# Side-chain substitutions in a minibinder against VapC

The target is the tRNA(fMet)-specific endonuclease VapC from Bacteroidota.

Target sequence: MNLLLDTNILIYLIKDPSSQLLENVINPNKENILVSVISIGELKSIALQNNWGVRKLQTVETVLDKVSIVEVSESLINTYAEIDAFSQRRNPSYTDYPFSTPRNMGKNDLWIASTAALLGLKVVTTDADFNHLHQIFIEVQTVKPDLFRS

Starting binder, the first template: MSEEEREELRRELEELARGVYLAVMRAIDEAFFVAYEANGGKFKGLDVDAVVSLRREVRRLYERFMEAVRRQ

Computed backbone of the complex, before any changes:
């Protein structure tokens, strides 16, 4: 299954450019790796906010050379609406929900989830924000933050 | 058939149905991704509504089957 990395995973790859994290933990099966342009926007904002230097910016380019960038487009709109309405427990197409409390997903997470759902990608993430979508709209792989520390 | 045997049958049918559902969804996902790559990594020109509708119908059939199994 091809992968969609969320913003936090992408940041961890920048902070540890050794390829061991990518090759051994994130993508051991050498699938295609995709990243939403939304996550790239978030990454570049973080780089500016933290005044990243030339070497770290070069690492960004090196990591981005290994991934395919997915556009945000009108083609995602219906999927976005379906996922958000489902997360709020107010999608008329669904009568059973594997969670009891409505979830107001962050807008960037909705675009990332919509991208993964439309393209049939596995979301690789460090948190639980996508878990209610697992095996309904997307596949979710949660990676523990401790694996990113050496 | 004992209640234990009935519960085990339900569990087996649910496990089978989930396996079939995931396999069908993966096949759809792989086919659409091939089309996406062949389209130069662009959504424009692809029939996105068709694939979304197909996934929804597969999910609906799966849920109807699971409902029937739970009533057994």
């Amino acid at each position: 299954m091809n992968l969609l990395l969320d913003t936090n995973i992408l940041i961890y790859l920048i902070k540890d450019p050794s390829s061991q994290l990518l090759e051994n933990v994130i993508n051991p099966n050498k699938e295609n790796i995709l990243v939403s342009v939304i996550s790239i926007g978030e990454l570049k904002s973080i780089a500016l906010q933290n005044n990243w230097g030339v070497r770290k910016l070069q690492t960004v380019e090196t990591v981005l050379d290994k991934v395919s960038i997915v556009e945000v487009s009108e083609s995602l709109i219906n999927t976005y609406a379906e996922i958000d309405a489902f997360s709020q427990r107010r999608n008329p197409s669904y009568t059973d929900y594997p969670f009891s409390t409505p979830r107001n997903m962050g807008k960037n997470d909705l675009w990332i989830a919509s991208t993964a759902a439309l393209l049939g990608l596995k979301v690789v993430t460090t948190d639980a924000d996508f878990n209610h979508l697992h095996q309904i709209f997307i596949e979710v792989q949660t990676v523990k933050p401790d694996l990113f520390r050496s | 058939m004992s209640e234990e045997e009935r519960e085990e049958l339900r569990r087996e049918l649910e496990e089978l149905a989930r396996g079939v559902y995931l396999a069908v969804m993966r096949a759809i996902d792989e086919a659409f991704f091939v089309a996406y790559e062949a389209n130069g990594g662009k959504f424009k020109g692809l029939d996105v509504d068709a694939v979304v509708s197909l996934r929804r119908e597969v999910r609906r059939l799966y849920e109807r089957f699971m409902e029937a199994v739970r009533r057994q």

All structures and binding outcomes here are computed predictions rather than measurements.

## Arginine in place of Phe33, methionine in place of Arg56

Per the model, binding after these substitutions falls far below that of the template. On the binder's first helix, Phe33 rests against target Asn2, Leu34, Leu119 and Leu121; on the second, Arg56 forms a salt bridge with target Glu82. The variant cannot be placed reliably. A charge among those leucines is plausibly costly, though either substitution could contribute.

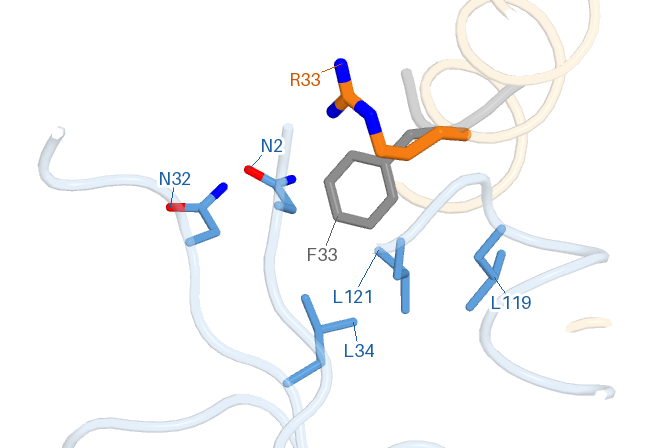
Arginine in place of Phe33, with the old side chain gray, the new one orange and target residues, including Leu34, Leu119 and Leu121, blue. In every panel, a dashed line is a polar contact in that particular model; some don't hold up in repeat predictions, and the text doesn't count them.

## Glutamate in place of Arg55, proline in place of Arg56

This variant greatly underperforms the template in predicted binding. Binder Arg55 ordinarily hydrogen-bonds to the backbone of target Ala117 and Leu118, and no dependable pose survives the change. Glutamate cannot donate such bonds, while proline removes the neighbouring charge and may distort the second helix.

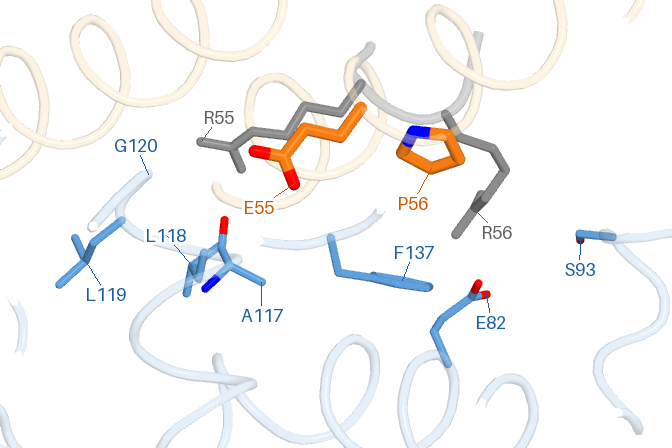
Glutamate and proline in place of Arg55 and Arg56, overlaid on the template's pose near target Glu82, Ala117 and Leu118.

## Leucine in place of Phe33

With leucine here, computed binding is down against the template. It still reaches target Asn2 but loses Leu34, Leu119 and Leu121, and binder Leu22 also leaves target Gln135. Hydrophobicity alone seems insufficient: this patch probably needs the reach and flat face of the phenyl ring.

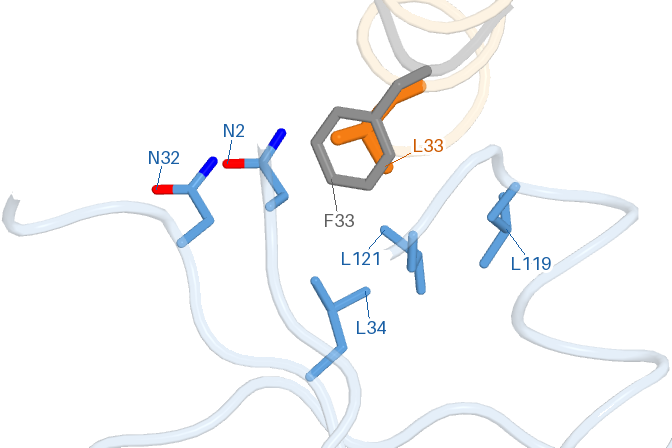
Leucine in place of Phe33, with target Asn2, Leu34, Leu119 and Leu121.

## Proline in place of Phe43, glutamate in place of Arg56

The model's verdict on this pair is sharply reduced binding. From the loop between the binder's helices, Phe43 nestles among target Val70, Ser73, Ser75, Leu76, Leu118 and Leu119. Proline would fill little of that pocket, and glutamate would face a like charge in target Glu82. Both explanations are inferences, since the variant's placement is uncertain.

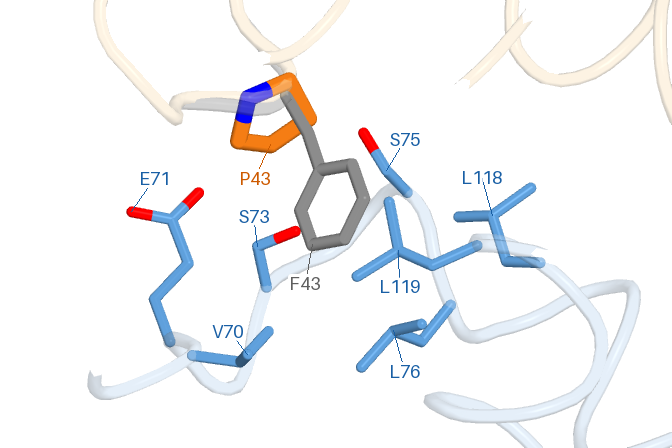
Proline in place of Phe43, superimposed on the template's pose beside target Val70, Leu76, Leu118 and Leu119.

## Serine in place of Arg55, proline in place of Arg56

This variant is expected to bind far less avidly than the template, and it finds no convincing pose. Serine is probably too short to reach the target backbone at Ala117 and Leu118. Proline again interrupts the second helix, however, so serine's own effect is unknown.

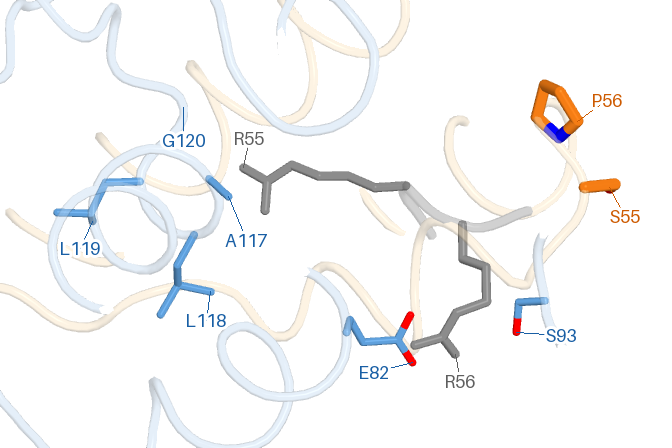
Serine and proline in place of Arg55 and Arg56, overlaid on the template's pose near target Glu82, Ala117 and Leu118.

## Threonine in place of Tyr36, glycine in place of Phe43

Modelled binding moves steeply downward from the template with these substitutions. Tyr36, on the binder's first helix, leans on target Leu119, which also lines the pocket for binder Phe43. Without both rings, the complex is poorly defined. Lost nonpolar packing is a likely cause, and glycine may also loosen the loop.

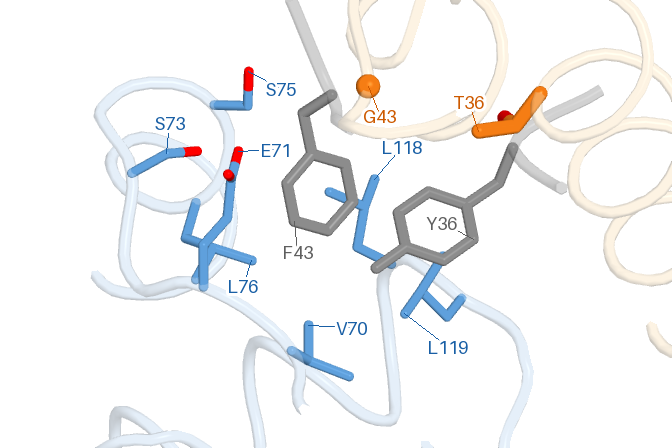
Threonine and glycine in place of Tyr36 and Phe43, set onto the template's pose with target Val70, Leu118 and Leu119.

## Tryptophan in place of Phe33, tyrosine in place of Lys42

The binder carrying this pair is predicted to underperform the template. Tryptophan keeps target Leu34 and picks up Asn32 but gives up Asn2, Leu119 and Leu121, while binder Leu22 loses target Gln135. In the loop, tyrosine only grazes target Glu71, as lysine does. The contacts suggest a poorly fitting indole, although its effect is not isolated.

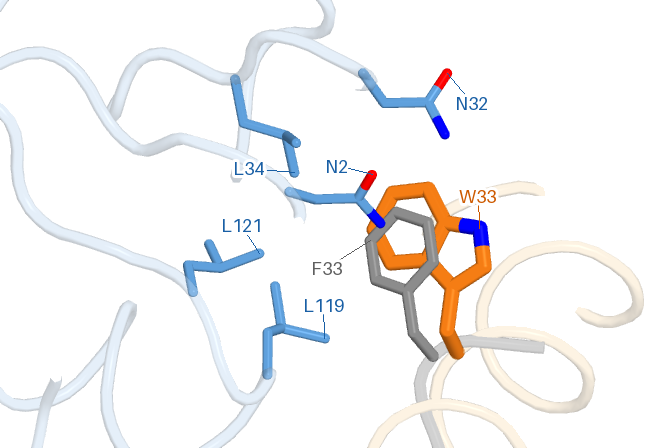
Tryptophan in place of Phe33, with target Asn32, Leu34, Leu119 and Leu121.

## Phenylalanine in place of Leu22, serine in place of Val51

With these two on the binder, predicted binding is about flat. The first-helix phenylalanine keeps target Gln135 and adds Ile138 and Glu139, while the second-helix serine loses valine's faint touch on target Leu118. Binder Arg55 gains packing against target Leu118 and binder Glu63 a hydrogen bond to target Thr95, but binder Phe43 loses target Leu76. Gains and losses may cancel, and neither substitution is kept.

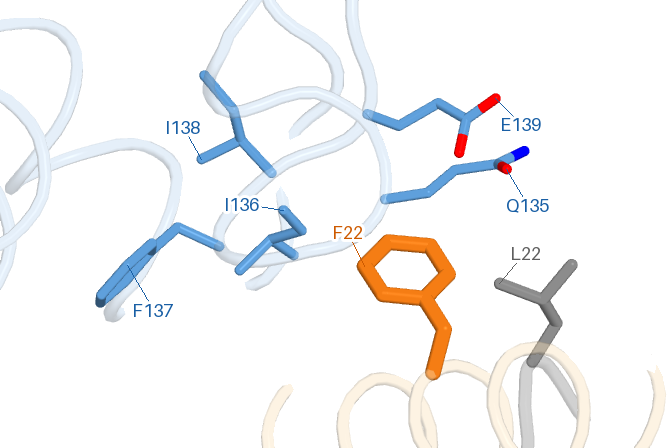
Phenylalanine in place of Leu22, with target Gln135, Ile138 and Glu139.

## Glycine in place of Ala17, lysine in place of Phe43

The computed verdict is greatly reduced binding, with no trustworthy pose. Ala17, on the binder's first helix, has no lasting target contact. Suspicion therefore falls on lysine, which would bring a charge into the largely nonpolar pocket around target Val70, Leu76 and Leu118.

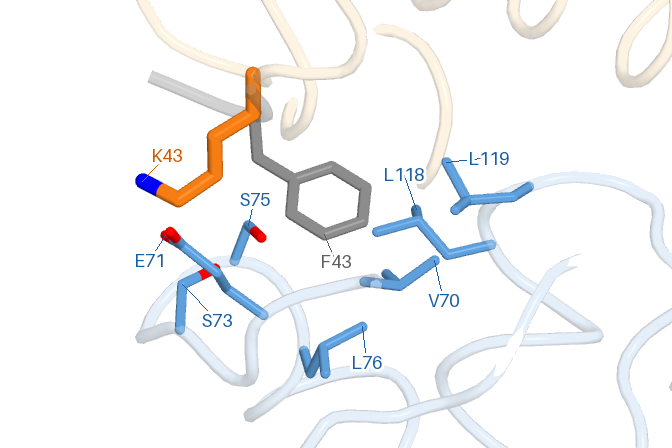
Lysine in place of Phe43, with target Val70, Leu76, Leu118 and Leu119.

## Histidine in place of Tyr21, valine in place of Arg56

This variant is predicted to bind about as well as the template, which stays unchanged. On the first helix, histidine loses tyrosine's glancing contact with target Gln135 and Ile136, and on the second, valine gives up the salt bridge to target Glu82. That bridge appears dispensable, suggesting that the earlier losses involving binder Arg56 owe more to the accompanying substitution or the particular replacement.

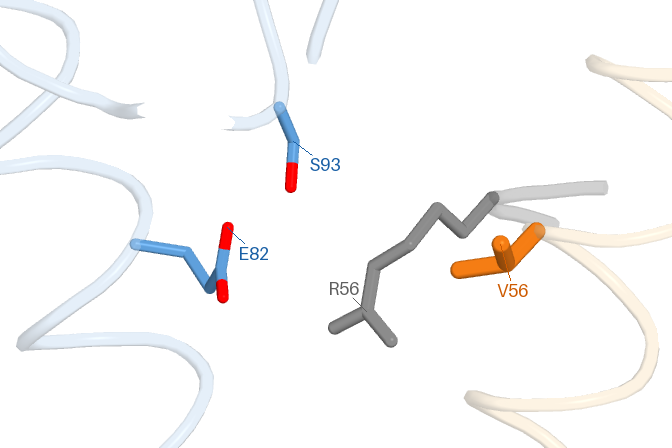
Valine in place of Arg56, with target Glu82 and Ser93.

## Tyrosine in place of Phe32, valine in place of Asp49

Per the model, binding drops far below the template's. Phe32, on the binder's first helix, lies against target Leu118 and Leu119; tyrosine keeps only Leu119 and hydrogen-bonds to its backbone. The binder also sits differently, so that second-helix position 49, formerly brushing target Asn78, now meets target Asn32. The hydroxyl may be hard to accommodate in the original pose, but either substitution could drive the shift.

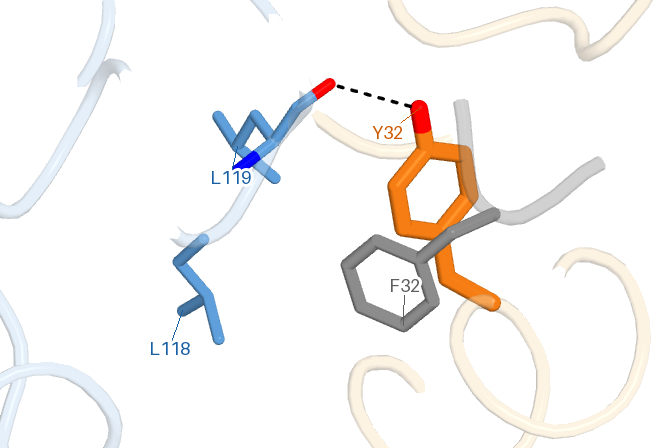
Tyrosine in place of Phe32, with target Leu118 and Leu119.

## Glycine in place of Ala17, lysine in place of Arg55

This variant outperforms the template in predicted binding and becomes the new template, carrying both substitutions forward. Lysine keeps the hydrogen bond to the backbone of target Ala117 but not Leu118, and binder Glu63 gains one to target Thr95. Position 17 still makes no stable contact. A positively charged donor seems to suit position 55, yet the contacts neither clearly explain the gain nor assign it to one substitution.

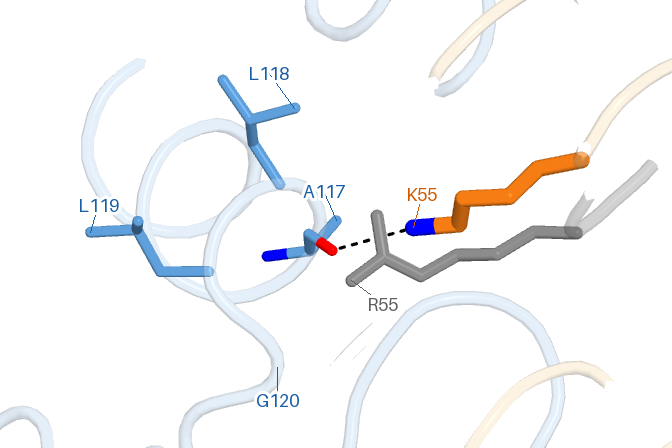
Lysine in place of Arg55, with target Ala117, Leu118 and Gly120.

## Valine in place of Phe43

With valine in the loop, computed binding is far down against the new template. It retains target Ser75 and Leu118 but loses Val70, Ser73, Leu76 and Leu119. Binder Phe33 also slips off target Leu119, although binder Arg59 gains target Ile136. Valine is nonpolar but apparently too small for the pocket.

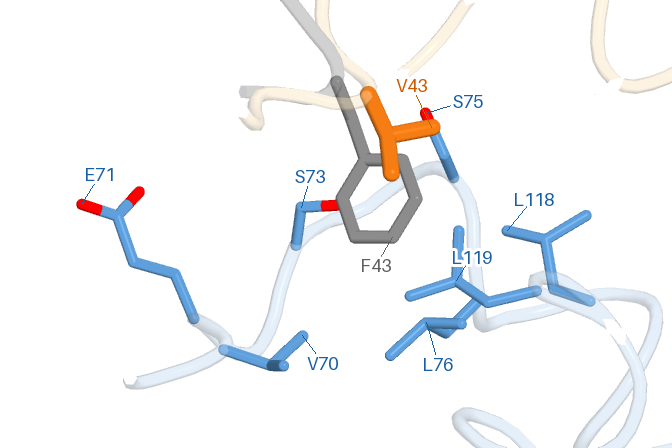
Valine in place of Phe43, with target Val70, Ser75, Leu118 and Leu119.

## Isoleucine in place of Val52

The model's verdict on isoleucine is reduced binding. From the binder's second helix, both side chains merely skim target Asn78, Thr79, Glu82 and Leu118. The unchanged contacts leave the loss unexplained.

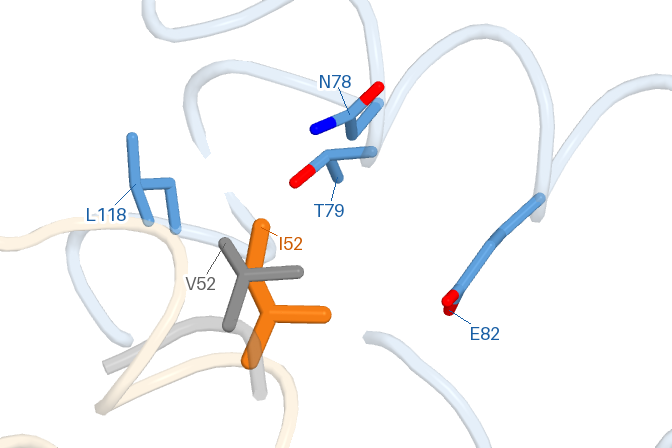
Isoleucine in place of Val52, with target Asn78, Thr79, Glu82 and Leu118.

## Glutamine in place of Phe33, phenylalanine in place of Val48

This variant is expected to bind much less avidly than the template. Glutamine trades the ring's packing against target Asn2, Leu34, Leu119 and Leu121 for hydrogen bonds to the backbone of Leu119 and Gly120. On the second helix, phenylalanine meets target Ser75 and Leu118 just as valine does. The polar bonds probably cannot repay the lost packing, though extra bulk at position 48 may also matter.

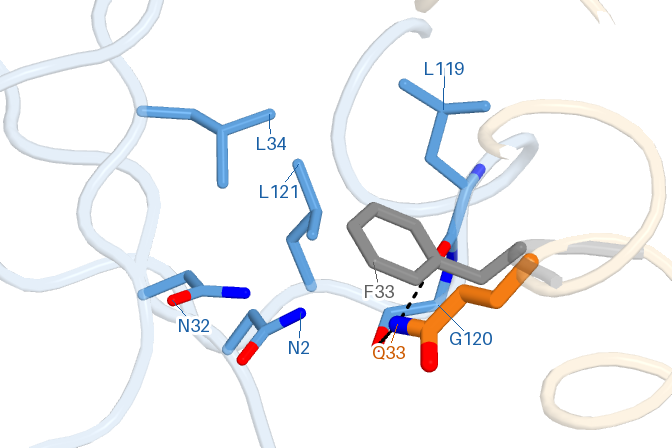
Glutamine in place of Phe33, with target Leu34, Leu119, Gly120 and Leu121.

## Alanine in place of Glu63

Modelled binding moves upward with alanine, and this variant becomes the template. The second-helix position keeps its contact with target Tyr94 but surrenders its hydrogen bonds to Thr95. Binder Arg59 leaves target Tyr94 for a salt bridge with target Glu82, against which binder Arg56 now packs, and binder Tyr21 settles onto target Ile136. Removing a negative charge one turn from Arg59 may free that arginine to pair with the target.

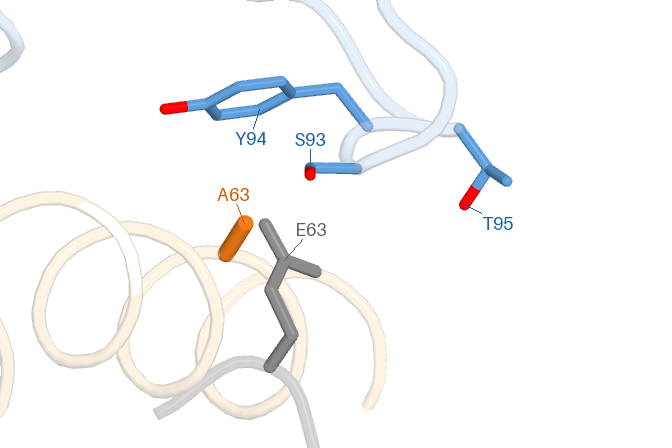
Alanine in place of Glu63, with target Ser93, Tyr94 and Thr95.

## Tryptophan in place of Arg18

The binder carrying this tryptophan falls far short of the template in predicted binding. The first-helix arginine hardly reaches target Gln135, whereas the indole lies against it. Meanwhile binder Leu22 loses Gln135, and binder Tyr21 loses its packing and hydrogen bond with target Ile136. The ring seems to displace useful neighbours, and new contacts from binder Phe43 and Arg59 to target Ser73 and Tyr94, respectively, do not compensate.

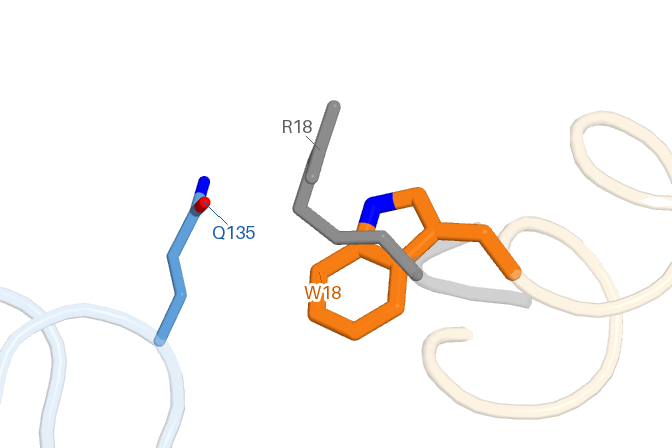
Tryptophan in place of Arg18, with target Gln135.

## Tryptophan in place of Phe43

With tryptophan in the loop, computed binding is sharply down against the template. The indole keeps the pocket's nonpolar contacts, adds target Ser73 and hydrogen-bonds to the backbone of target Glu71. Farther away, binder Arg59 regains target Tyr94, but binder Tyr21 releases target Ile136 and binder Arg56 stops packing against target Glu82. The larger ring may fit only by shifting the rest of the binder.

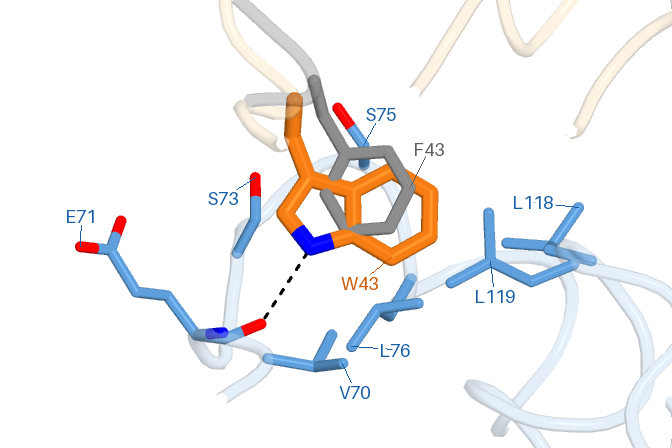
Tryptophan in place of Phe43, with target Val70, Glu71, Ser73 and Leu118.

## Proline in place of Leu22

The predicted verdict on proline is much weaker binding. Leucine's contact with target Gln135 disappears, along with binder Tyr21's hold on target Ile136 and binder Arg56's packing against target Glu82. Proline lacks the backbone hydrogen a helix relies on, so it probably distorts the first helix.

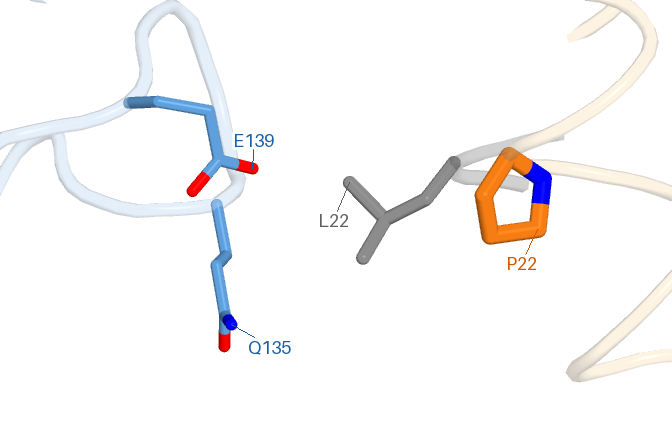
Proline in place of Leu22, with target Gln135 and Glu139.

## The final design and what VapC wants from a binder

The best design carries glycine in place of Ala17, lysine in place of Arg55 and alanine in place of Glu63. It is predicted to bind far better than the starting binder, through a confidently modelled interface.

Final sequence: MSEEEREELRRELEELGRGVYLAVMRAIDEAFFVAYEANGGKFKGLDVDAVVSLKREVRRLYARFMEAVRRQ

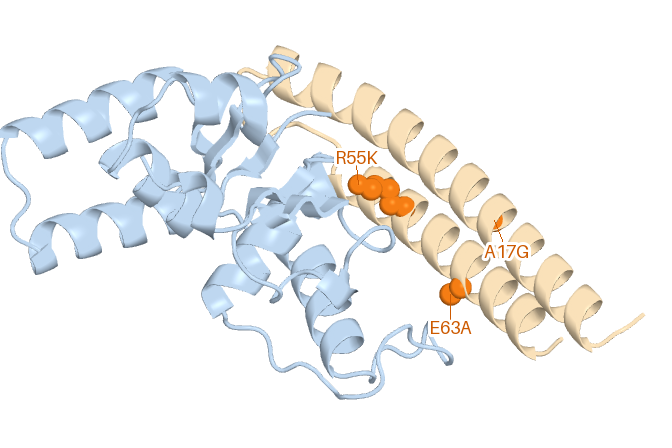
The final complex, with the target pale blue, the binder pale orange and the side chains that differ from the start as orange spheres.

The predictions favor a nonpolar core around target Leu118 and Leu119, with phenylalanine at binder positions 33 and 43. Every variant replacing either ring fares worse, whether the newcomer is smaller, larger or more polar. Binder Phe32, Tyr36 and Val48 complete this core, though none is tested alone.

Around it, the predictions favor a long, positively charged donor at binder position 55 for the backbone of target Ala117, and a small neutral residue at position 63 beside target Tyr94. The latter accompanies a salt bridge from binder Arg59 to target Glu82, while the bridge from binder Arg56 appears optional in the starting design. Binder Tyr21 and Leu22 are best left seated on target Ile136 and Gln135.

The modelled outcomes argue against proline in either helix, charge in the nonpolar core, and added bulk at binder positions 18 and 52. A new hydrogen bond or contact is of doubtful value when it costs packing elsewhere.